# Tuning an antibody Fv against a TetR family protein

The target is a TetR family transcriptional regulator C-terminal domain-containing protein from Streptosporangiales.

Target sequence: MPVAEVAELAARLVHAELREDRRRTLARYELALEATRRPELRALYDARGRHFRRTAVALLAAAGSNDPERHGDRLVAFAEGLMFYALAGAGAEPGLDDLRTAVRDFLNGVLR

Starting Fv, numbered sequentially along each chain: VH: EVKLDETGGGLVQPGRPMKLSCVASGFFFIFFTHNWVRQSPEKGLEWVAQIKAKAYNYETYYSDSVKGRFTISRDDSKSSVYLQMNNLRAEDMGIYYCTSYLGFFNYWGQGTLVTVSA VL: DVVMTQTPLSLPVSLGDQASISCRSSQSLLDLFFNDRLHWYLQKPGQSPKLLIYKASNRSSGVPDRFSGSGSGTDFTLKISRVEAEDLGVYFCSQDVQLPITFGGGTKLEIK

Modelled complex:
Amino acid sequence: MPVAEVAELAARLVHAELREDRRRTLARYELALEATRRPELRALYDARGRHFRRTAVALLAAAGSNDPERHGDRLVAFAEGLMFYALAGAGAEPGLDDLRTAVRDFLNGVLR
Amino acid sequence: EVKLDETGGGLVQPGRPMKLSCVASGFFFIFFTHNWVRQSPEKGLEWVAQIKAKAYNYETYYSDSVKGRFTISRDDSKSSVYLQMNNLRAEDMGIYYCTSYLGFFNYWGQGTLVTVSA
Amino acid sequence: DVVMTQTPLSLPVSLGDQASISCRSSQSLLDLFFNDRLHWYLQKPGQSPKLLIYKASNRSSGVPDRFSGSGSGTDFTLKISRVEAEDLGVYFCSQDVQLPITFGGGTKLEIK
């Protein structure tokens, strides 16, 4: 599957997360922080992480990654960083074209 | 442009089989979960079956009303979903929609009519 | 199974009126990601259902802002601020928090 098509799908999924109810996304970040302090929340947080990871691994495998597990984890970390920076950090909210470029740059970097 | 195109409906006698097909285009079919949903005047909209993507081992699920009689399958190389319906009953009559989802992406076909009549 | 109850079954309106449709579920629709997995569809005569609102409050692409969704847990409302002729048809709520996916019985929005 061409890298550009994989980047398009990933960018659209991230862009949709940025357009959804900000309160729910911020609550997700609060859960993440609470899970570091409250073991009873750890399993809930880990289940969510496994869900995102499965999609990311599948995207990297389709793009021809030689290590889809590792590169998928990195894609999740990259996407979470973009979202956190836009919603809770100092960054401006990226448009869809910005996200296309960012994900394509990421993919080109890991698929060398 | 996204398209789901159902075919294979028509008139069938009770107890006979029928196979529905759904051909997809315009989206990344292989990452999506696919369903069949049917609609009748008596029961409204009713979920029938689901098939997961490869990342979820192509797991399949069925409503209790069709379990053991219907089989959902997919062919990722043809961007197609199928519903094999065996031992059709009057209560299976309705319009069958192919639906696909991933996150907020949600697509429905136009439907194919299944009529079960003696 | 999660039972979805819509009221009213029929909603006669004049063009320009506000319309409000209720959907109640037999159990919470909140998923592991803090999303209310409640979706609204419009089915116009002779057409398949089309997604209007996903995850209780998010408008699907191309849906006018006169449509709004609200609610959480088990009680949800779809509002149309100024009904237009193109809004007529049958509205369905749906949950996909668990299988089987279930739908409300529909609300027919029609002219008085």

All structures and binding effects here are computed, not measured.

## Design 1

The first substitutions are light F33V and N58R. In the starting Fv, our initial reference, light Phe33 rests against target Arg48 and light Asn58 against target Glu20. The pair is expected to lower affinity sharply and is dropped. No reliable complex emerges, so there are no new contacts to explain the loss.

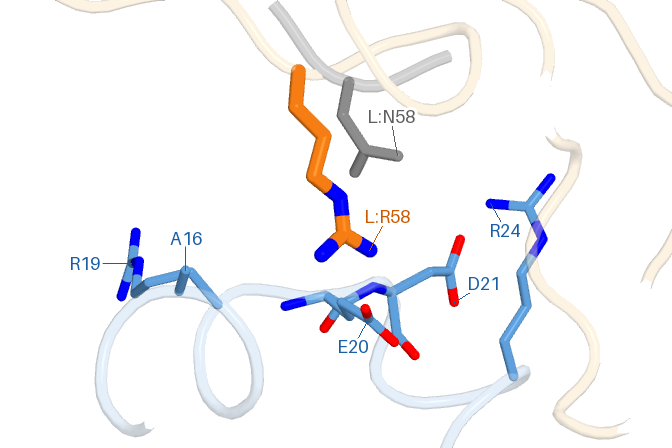
Light N58R near target Glu20 and Arg24, with the old side chain gray, the new one orange and target residues blue. Each close-up shows one of several predicted models, with close polar atoms joined by dashes; the text counts only contacts that most of the models share.

## Design 2

This design combines heavy F31Q, Y56Q and F104I with light Y54W. Heavy Phe31 covers target Met1, Leu9, Ala58, Leu59 and Ala62, and heavy Tyr56 hydrogen-bonds to target His51 and touches Arg54. Heavy Phe104 meets target Arg12 and Ala16, while light framework Tyr54 meets target Glu20.

The predicted effect on binding is strongly negative, so the reference stays. The Fv cannot be placed with confidence. Polar glutamine may suit that hydrophobic patch poorly, but it is only one of four suspects.

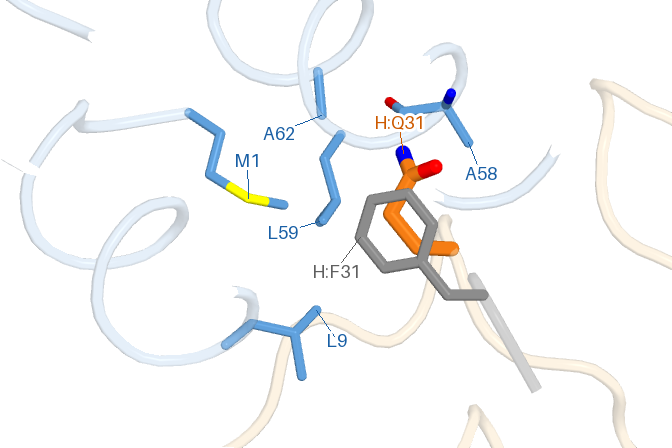
Heavy F31Q beside target Met1, Leu9, Ala58, Leu59 and Ala62.

## Design 3

Heavy F31Y adds a hydroxyl over the same patch, and heavy L102I reshapes a CDR-H3 residue touching target Leu9 and Leu13. Predicted binding after these substitutions is greatly reduced, and neither is kept. With no dependable pose, I can only suggest that burying a hydroxyl or moving a branch closer to the backbone disturbs a close fit.

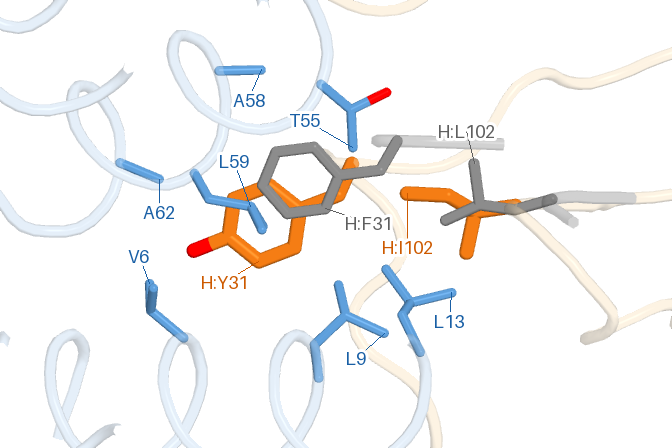
Heavy F31Y and L102I near target Leu9, Leu13 and Leu59.

## Design 4

Heavy L102I now comes with light F33N, altering the residues that touch target Leu9 and Leu13, and target Arg48, respectively. The computed call is a large loss, again without a credible complex, and the reference stands. L102I has appeared in two losses, which makes it suspect without isolating it.

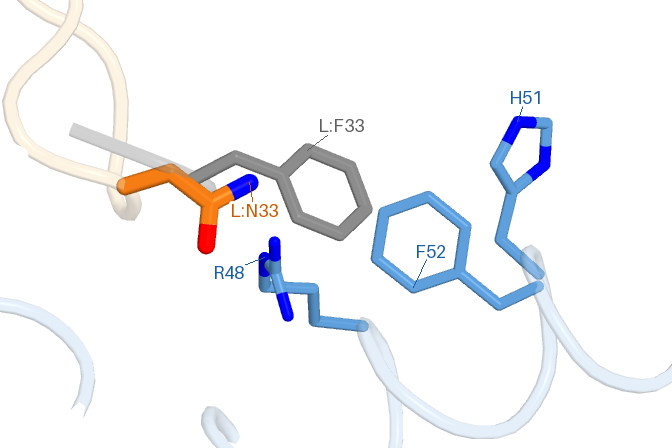
Light F33N near target Arg48, His51 and Phe52.

## Design 5

Heavy F28T and light F33S replace two rings with small alcohols. Heavy Phe28, in CDR-H1, lies on target Met1, Glu5 and Leu9, and light Phe33 on target Arg48. The substitutions are expected to leave affinity roughly intact and are not adopted.

Heavy Thr28 only grazes target Leu9, while light Ser33 keeps contact with target Arg48 and adds a hydrogen bond to it. Neither ring seems essential here, although a gain could be masking a loss.

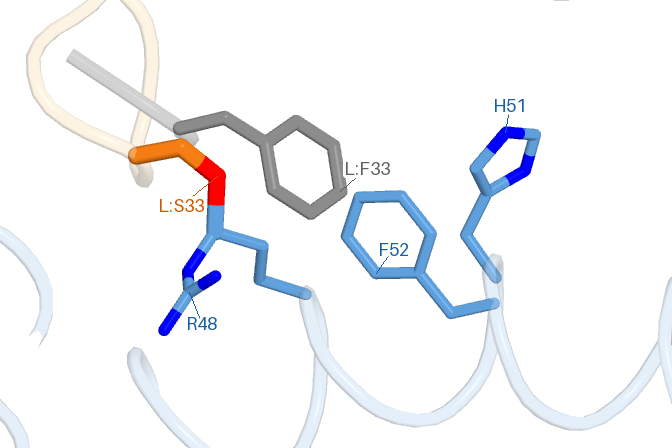
Light F33S beside target Arg48, His51 and Phe52.

## Design 6

Next are heavy F28P, K52R and F104E with light D36E. Heavy Phe28 contacts the target's N-terminal stretch, heavy Lys52 has no steady partner, heavy Phe104 touches target Arg12 and Ala16, and light Asp36 forms a salt bridge with target Arg24. The modelled effect is about neutral, leaving the reference in place.

Heavy Pro28 keeps target Leu9, heavy Glu104 keeps target Ala16, and heavy Arg52 stays unengaged. Light Glu36 touches target Arg24 without the salt bridge, and light Lys55 loses its backbone hydrogen bond to that arginine. These polar links appear dispensable in this combination.

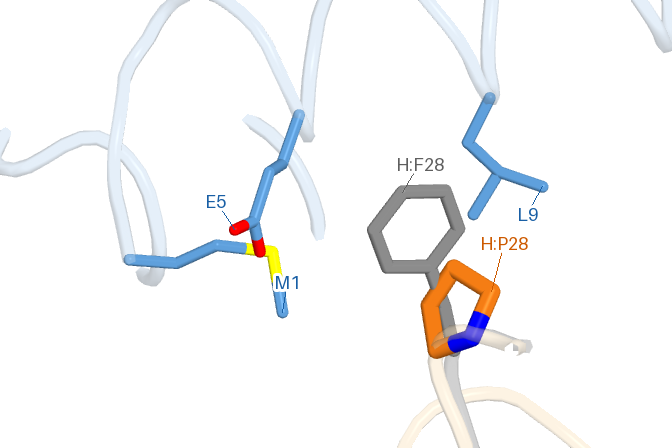
Heavy F28P near target Met1, Glu5 and Leu9.

## Design 7

Heavy F28L and F104I make two aromatic residues aliphatic, the first facing target Met1, Glu5 and Leu9, the second target Arg12 and Ala16. Predicted binding afterward is improved, and this becomes the reference.

Heavy Leu28 retains all its neighbors, heavy Ile104 keeps target Ala16, and heavy Ile30 now reaches target Met1. Smaller hydrophobic side chains may let the loops settle against the helix, though either substitution could be responsible.

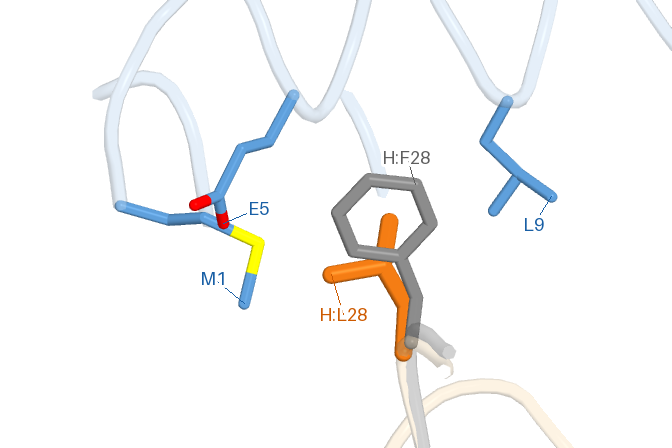
Heavy F28L against target Met1, Glu5 and Leu9.

## Design 8

Heavy L28F and I104F restore the rings near target Leu9 and Ala16, alongside light N35D and D36N. Light Asn35 brushes target Arg24, with which light Asp36 forms its salt bridge. The prediction is a large loss, so all four are discarded.

No trustworthy pose results. Undoing the previous gain probably contributes, and shifting the negative charge along CDR-L1 may add to the cost.

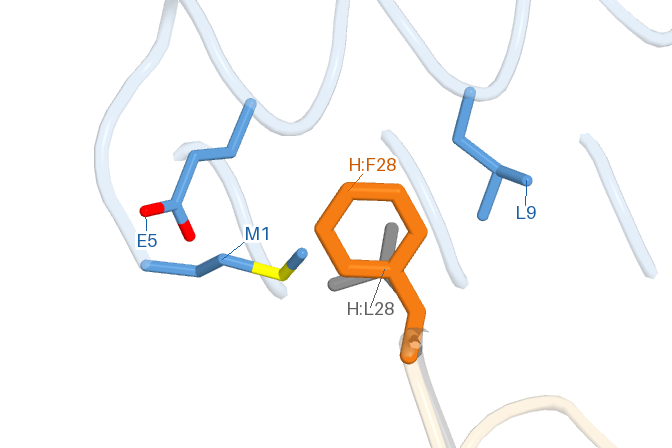
Heavy L28F near target Met1, Glu5 and Leu9.

## Design 9

Heavy F31S shrinks the residue covering the patch around target Leu9 and Leu59, while light N35E adds charge at the edge of target Arg24. Together they are expected to lower affinity substantially, and the reference is retained. The binding geometry is unresolved, but serine may be too small and polar for that patch, or the extra acid may be unwelcome.

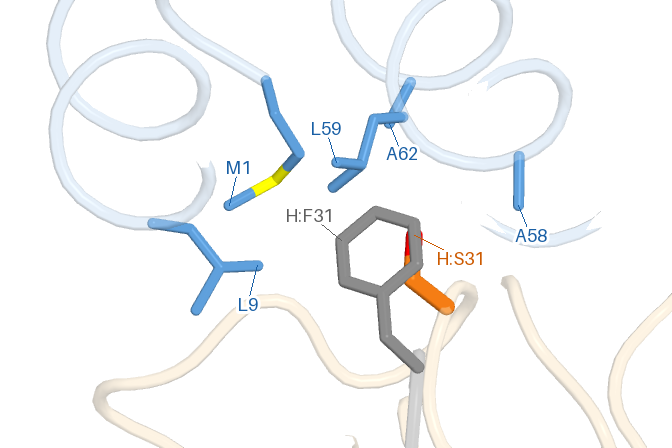
Heavy F31S beside target Leu9, Ala58, Leu59 and Ala62.

## Design 10

Here heavy L28F, F31H and L102F accompany light F33W. All three heavy positions touch target Leu9, and light Phe33 touches target Arg48. The computed effect is strongly negative, and nothing carries forward. Crowding around target Leu9 is plausible, but there is no reliable structure to check it against.

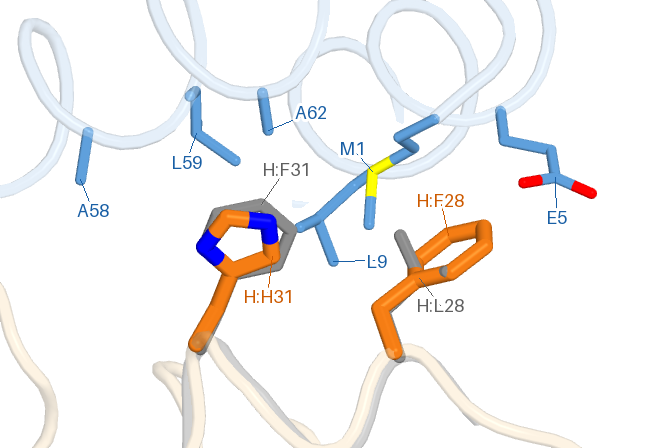
Heavy F31H and L28F around target Met1, Glu5, Leu9 and Leu59.

## Design 11

This design joins heavy I30Q and F31V with light F33E and K55H. Heavy Ile30 touches target Met1, heavy Phe31 spans the hydrophobic patch, light Phe33 meets target Arg48, and light Lys55 forms a salt bridge with target Glu20. The modelled call is a gain, and all four enter the reference.

Heavy Val31 sits on target Ala58 and Leu59, heavy Gln30 skims target Ala62, and heavy Leu28 picks up target Val6. Light Glu33 contacts target Arg48 and Phe52, though close to the like-charged Glu17, and light His55 hydrogen-bonds to target Glu20. Target Arg24 trades its salt bridge with light Asp36 for a hydrogen bond from light Asn35 and contact with light Phe34.

Unlike glutamine, tyrosine, serine and histidine, valine keeps heavy position 31 entirely nonpolar. That may explain its acceptance, but the gain belongs to the set.

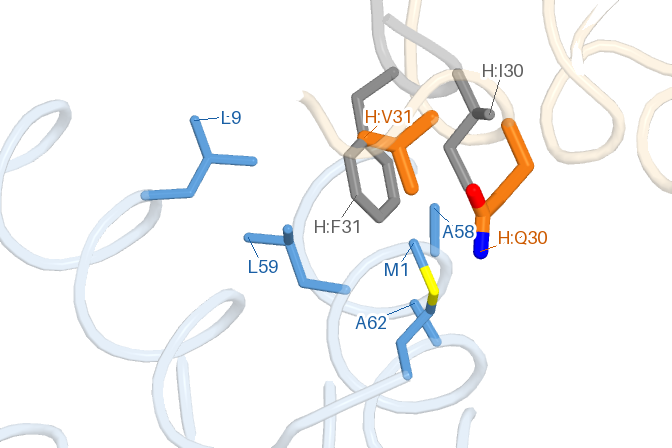
Heavy F31V and I30Q near target Met1, Ala58, Leu59 and Ala62.

## Design 12

Heavy F105L trims a ring lying across target Leu9, Arg12 and Leu13, and light E33F replaces the acid beside target Arg48 and Phe52. Predicted binding after the pair is reduced, so the reference holds.

Heavy Leu105 reaches only target Leu9, while light Phe33 touches target Arg48 and His51. Target Arg24 switches back from light Asn35 to light Asp36. Lost helix coverage at heavy position 105 seems the likeliest cost.

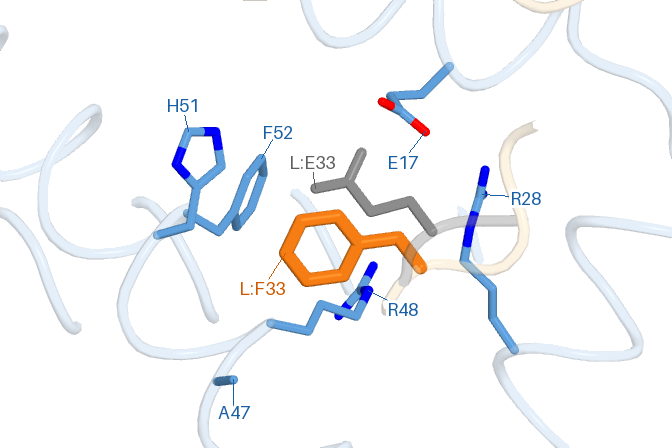
Light E33F among target Glu17, Arg48, His51 and Phe52.

## Design 13

Heavy L28F, Q30I and I104F and light E33F all restore starting residues. The outgoing side chains sit, respectively, at target Glu5, Val6 and Leu9; Ala62; Ala16; and Arg48 and Phe52. The set is expected to lower affinity greatly and is rejected. No convincing pose is found, although the result fits the earlier preference for aliphatic residues at heavy 28, 104 or both.

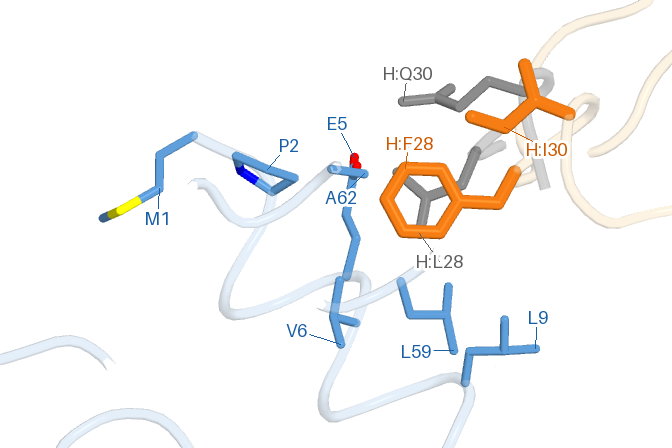
Heavy L28F and Q30I near target Glu5, Val6, Leu9 and Ala62.

## Design 14

Heavy L28F is paired with light N35D. Heavy Leu28 touches target Glu5, Val6 and Leu9, and light Asn35 hydrogen-bonds to target Arg24. The predicted effect is strongly negative, and neither is kept.

Heavy Phe28 adds target Pro2 and Ala62 to its neighbors. Light Asp35 forms a salt bridge with target Arg24 but also approaches target Glu20. Repulsion there, or an awkward fit of the ring, may outweigh the added contacts.

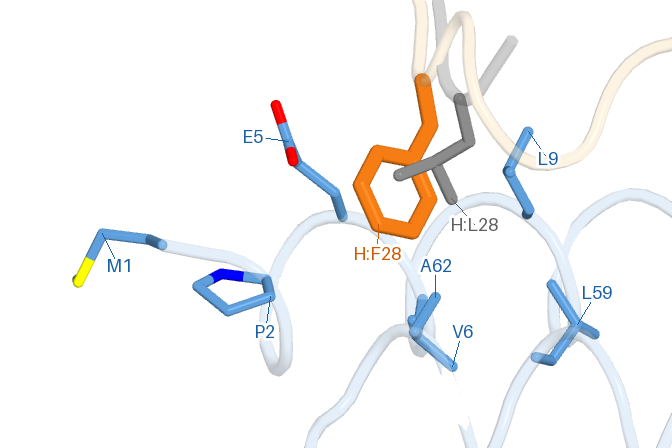
Heavy L28F beside target Pro2, Glu5, Val6, Leu9 and Ala62.

## Design 15

Heavy I104Y and light L32H put polar rings where aliphatic residues touch target Ala16 and Leu44, respectively. Modelled binding afterward is much reduced, so the reference is unchanged.

Heavy Tyr104 reaches target Arg12 and Ala16, and light His32 still meets target Leu44, but light Glu33 loses target Phe52. The contacts do not readily explain so large a drop, though histidine may be a poor partner for a leucine.

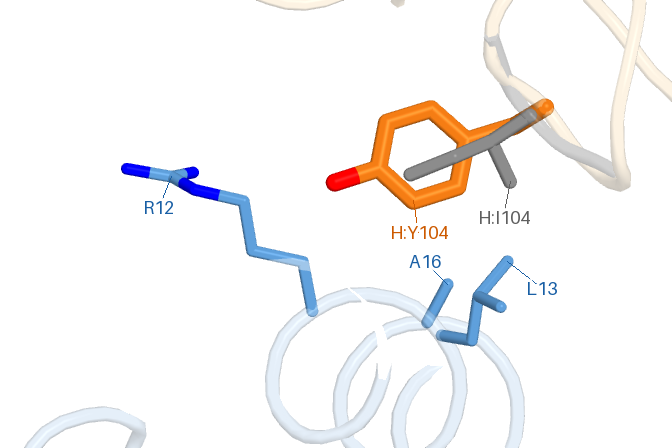
Heavy I104Y against target Arg12, Leu13 and Ala16.

## Design 16

The substitutions are heavy Y56K and L102M with light L32Y and F34Y. Heavy Tyr56 engages target His51 and Arg54, and heavy Leu102 lightly touches target Leu9, Leu13 and Thr55. Light Leu32 meets target Leu44, while light Phe34 lies along target Arg24, Arg28 and Leu31. The computed call is a large loss, and the set is dropped.

Heavy Met102 contacts both target leucines, but heavy Lys56 gives up the hydrogen bond to target His51 and brings positive charge near target Arg54. Light Tyr32 shifts to target Ala47 and light Tyr34 to target Leu44. Repulsion and a displaced CDR-L1 could both contribute.

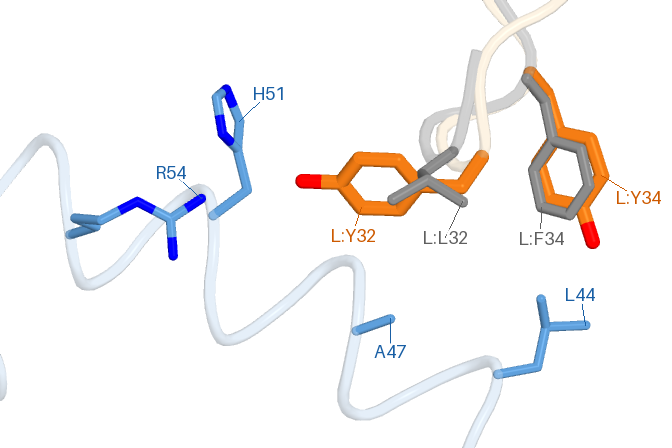
Light F34Y and L32Y near target Leu44 and Ala47, with the old binder overlaid on the new pose.

## Design 17

Light E33F and H55K restore two starting residues. Light Glu33 touches target Arg48 and Phe52 near Glu17, and light His55 hydrogen-bonds to target Glu20. The pair is expected to raise affinity greatly, giving a new reference.

Light Phe33 nestles among target Arg28, Tyr45, Arg48, Gly49 and Phe52. Light Lys55 forms salt bridges with target Glu17 and Glu20, and light Asp31 gains one with target Arg48. Fuller packing and better charge matching probably both help. Since E33F also appears in two losing designs, its value seems to depend on the substitutions around it.

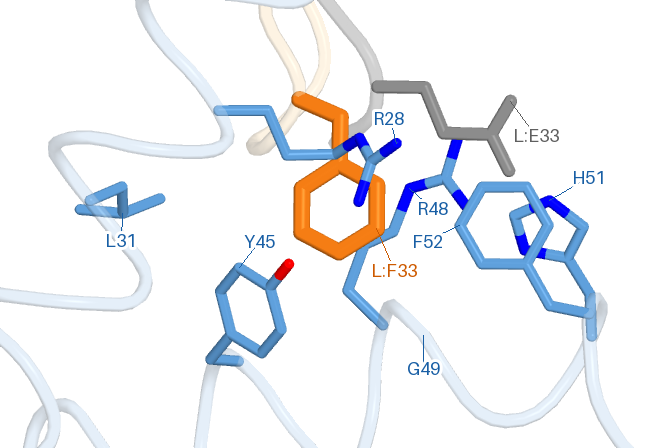
Light E33F among target Arg28, Tyr45, Arg48, Gly49 and Phe52.

## What the predictions favor

Design 17 is the best overall, with predicted binding far better than the start. It carries heavy F28L, I30Q, F31V and F104I with the original light chain.

Final sequence: VH: EVKLDETGGGLVQPGRPMKLSCVASGFLFQVFTHNWVRQSPEKGLEWVAQIKAKAYNYETYYSDSVKGRFTISRDDSKSSVYLQMNNLRAEDMGIYYCTSYLGIFNYWGQGTLVTVSA VL: DVVMTQTPLSLPVSLGDQASISCRSSQSLLDLFFNDRLHWYLQKPGQSPKLLIYKASNRSSGVPDRFSGSGSGTDFTLKISRVEAEDLGVYFCSQDVQLPITFGGGTKLEIK

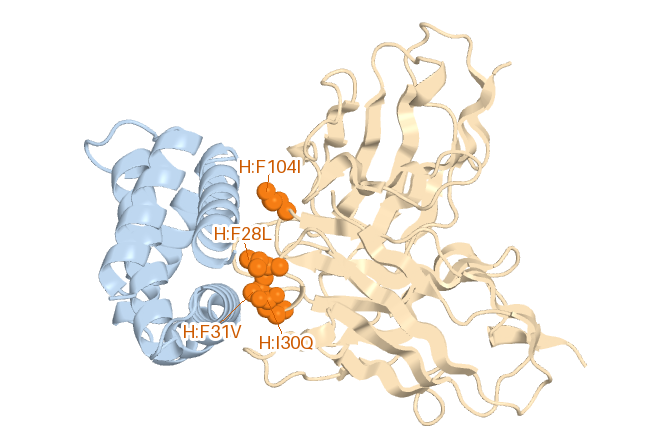
The final complex, with the target pale blue, the binder pale orange and side chains that differ from the start as orange spheres.

On the heavy chain, the predictions favor aliphatic residues against the target's helices: Leu28 at target Val6 and Leu9, Val31 at target Ala58 and Leu59, Leu102 at target Leu13, and Ile104 at target Arg12 and Ala16. Rings remain favored at heavy Phe105, across target Leu9, Arg12 and Leu13, and at heavy Tyr56, beside target Arg54.

On the light chain, they favor hydrophobic Leu32, Phe33 and Phe34 against the surface around target Leu31, Leu44 and Phe52. Complementary charges flank this cluster, with light Asp31 and Asp36 facing target Arg48 and Arg24, and light Lys55 facing target Glu17 and Glu20.

No substitution is tested alone, so the warnings are inferences. The predictions argue against polar groups at heavy 31, a return to phenylalanine at heavy 28, lysine at heavy 56, replacing heavy Leu102, shrinking heavy Phe105, polar rings at light 32 and acids at light 35.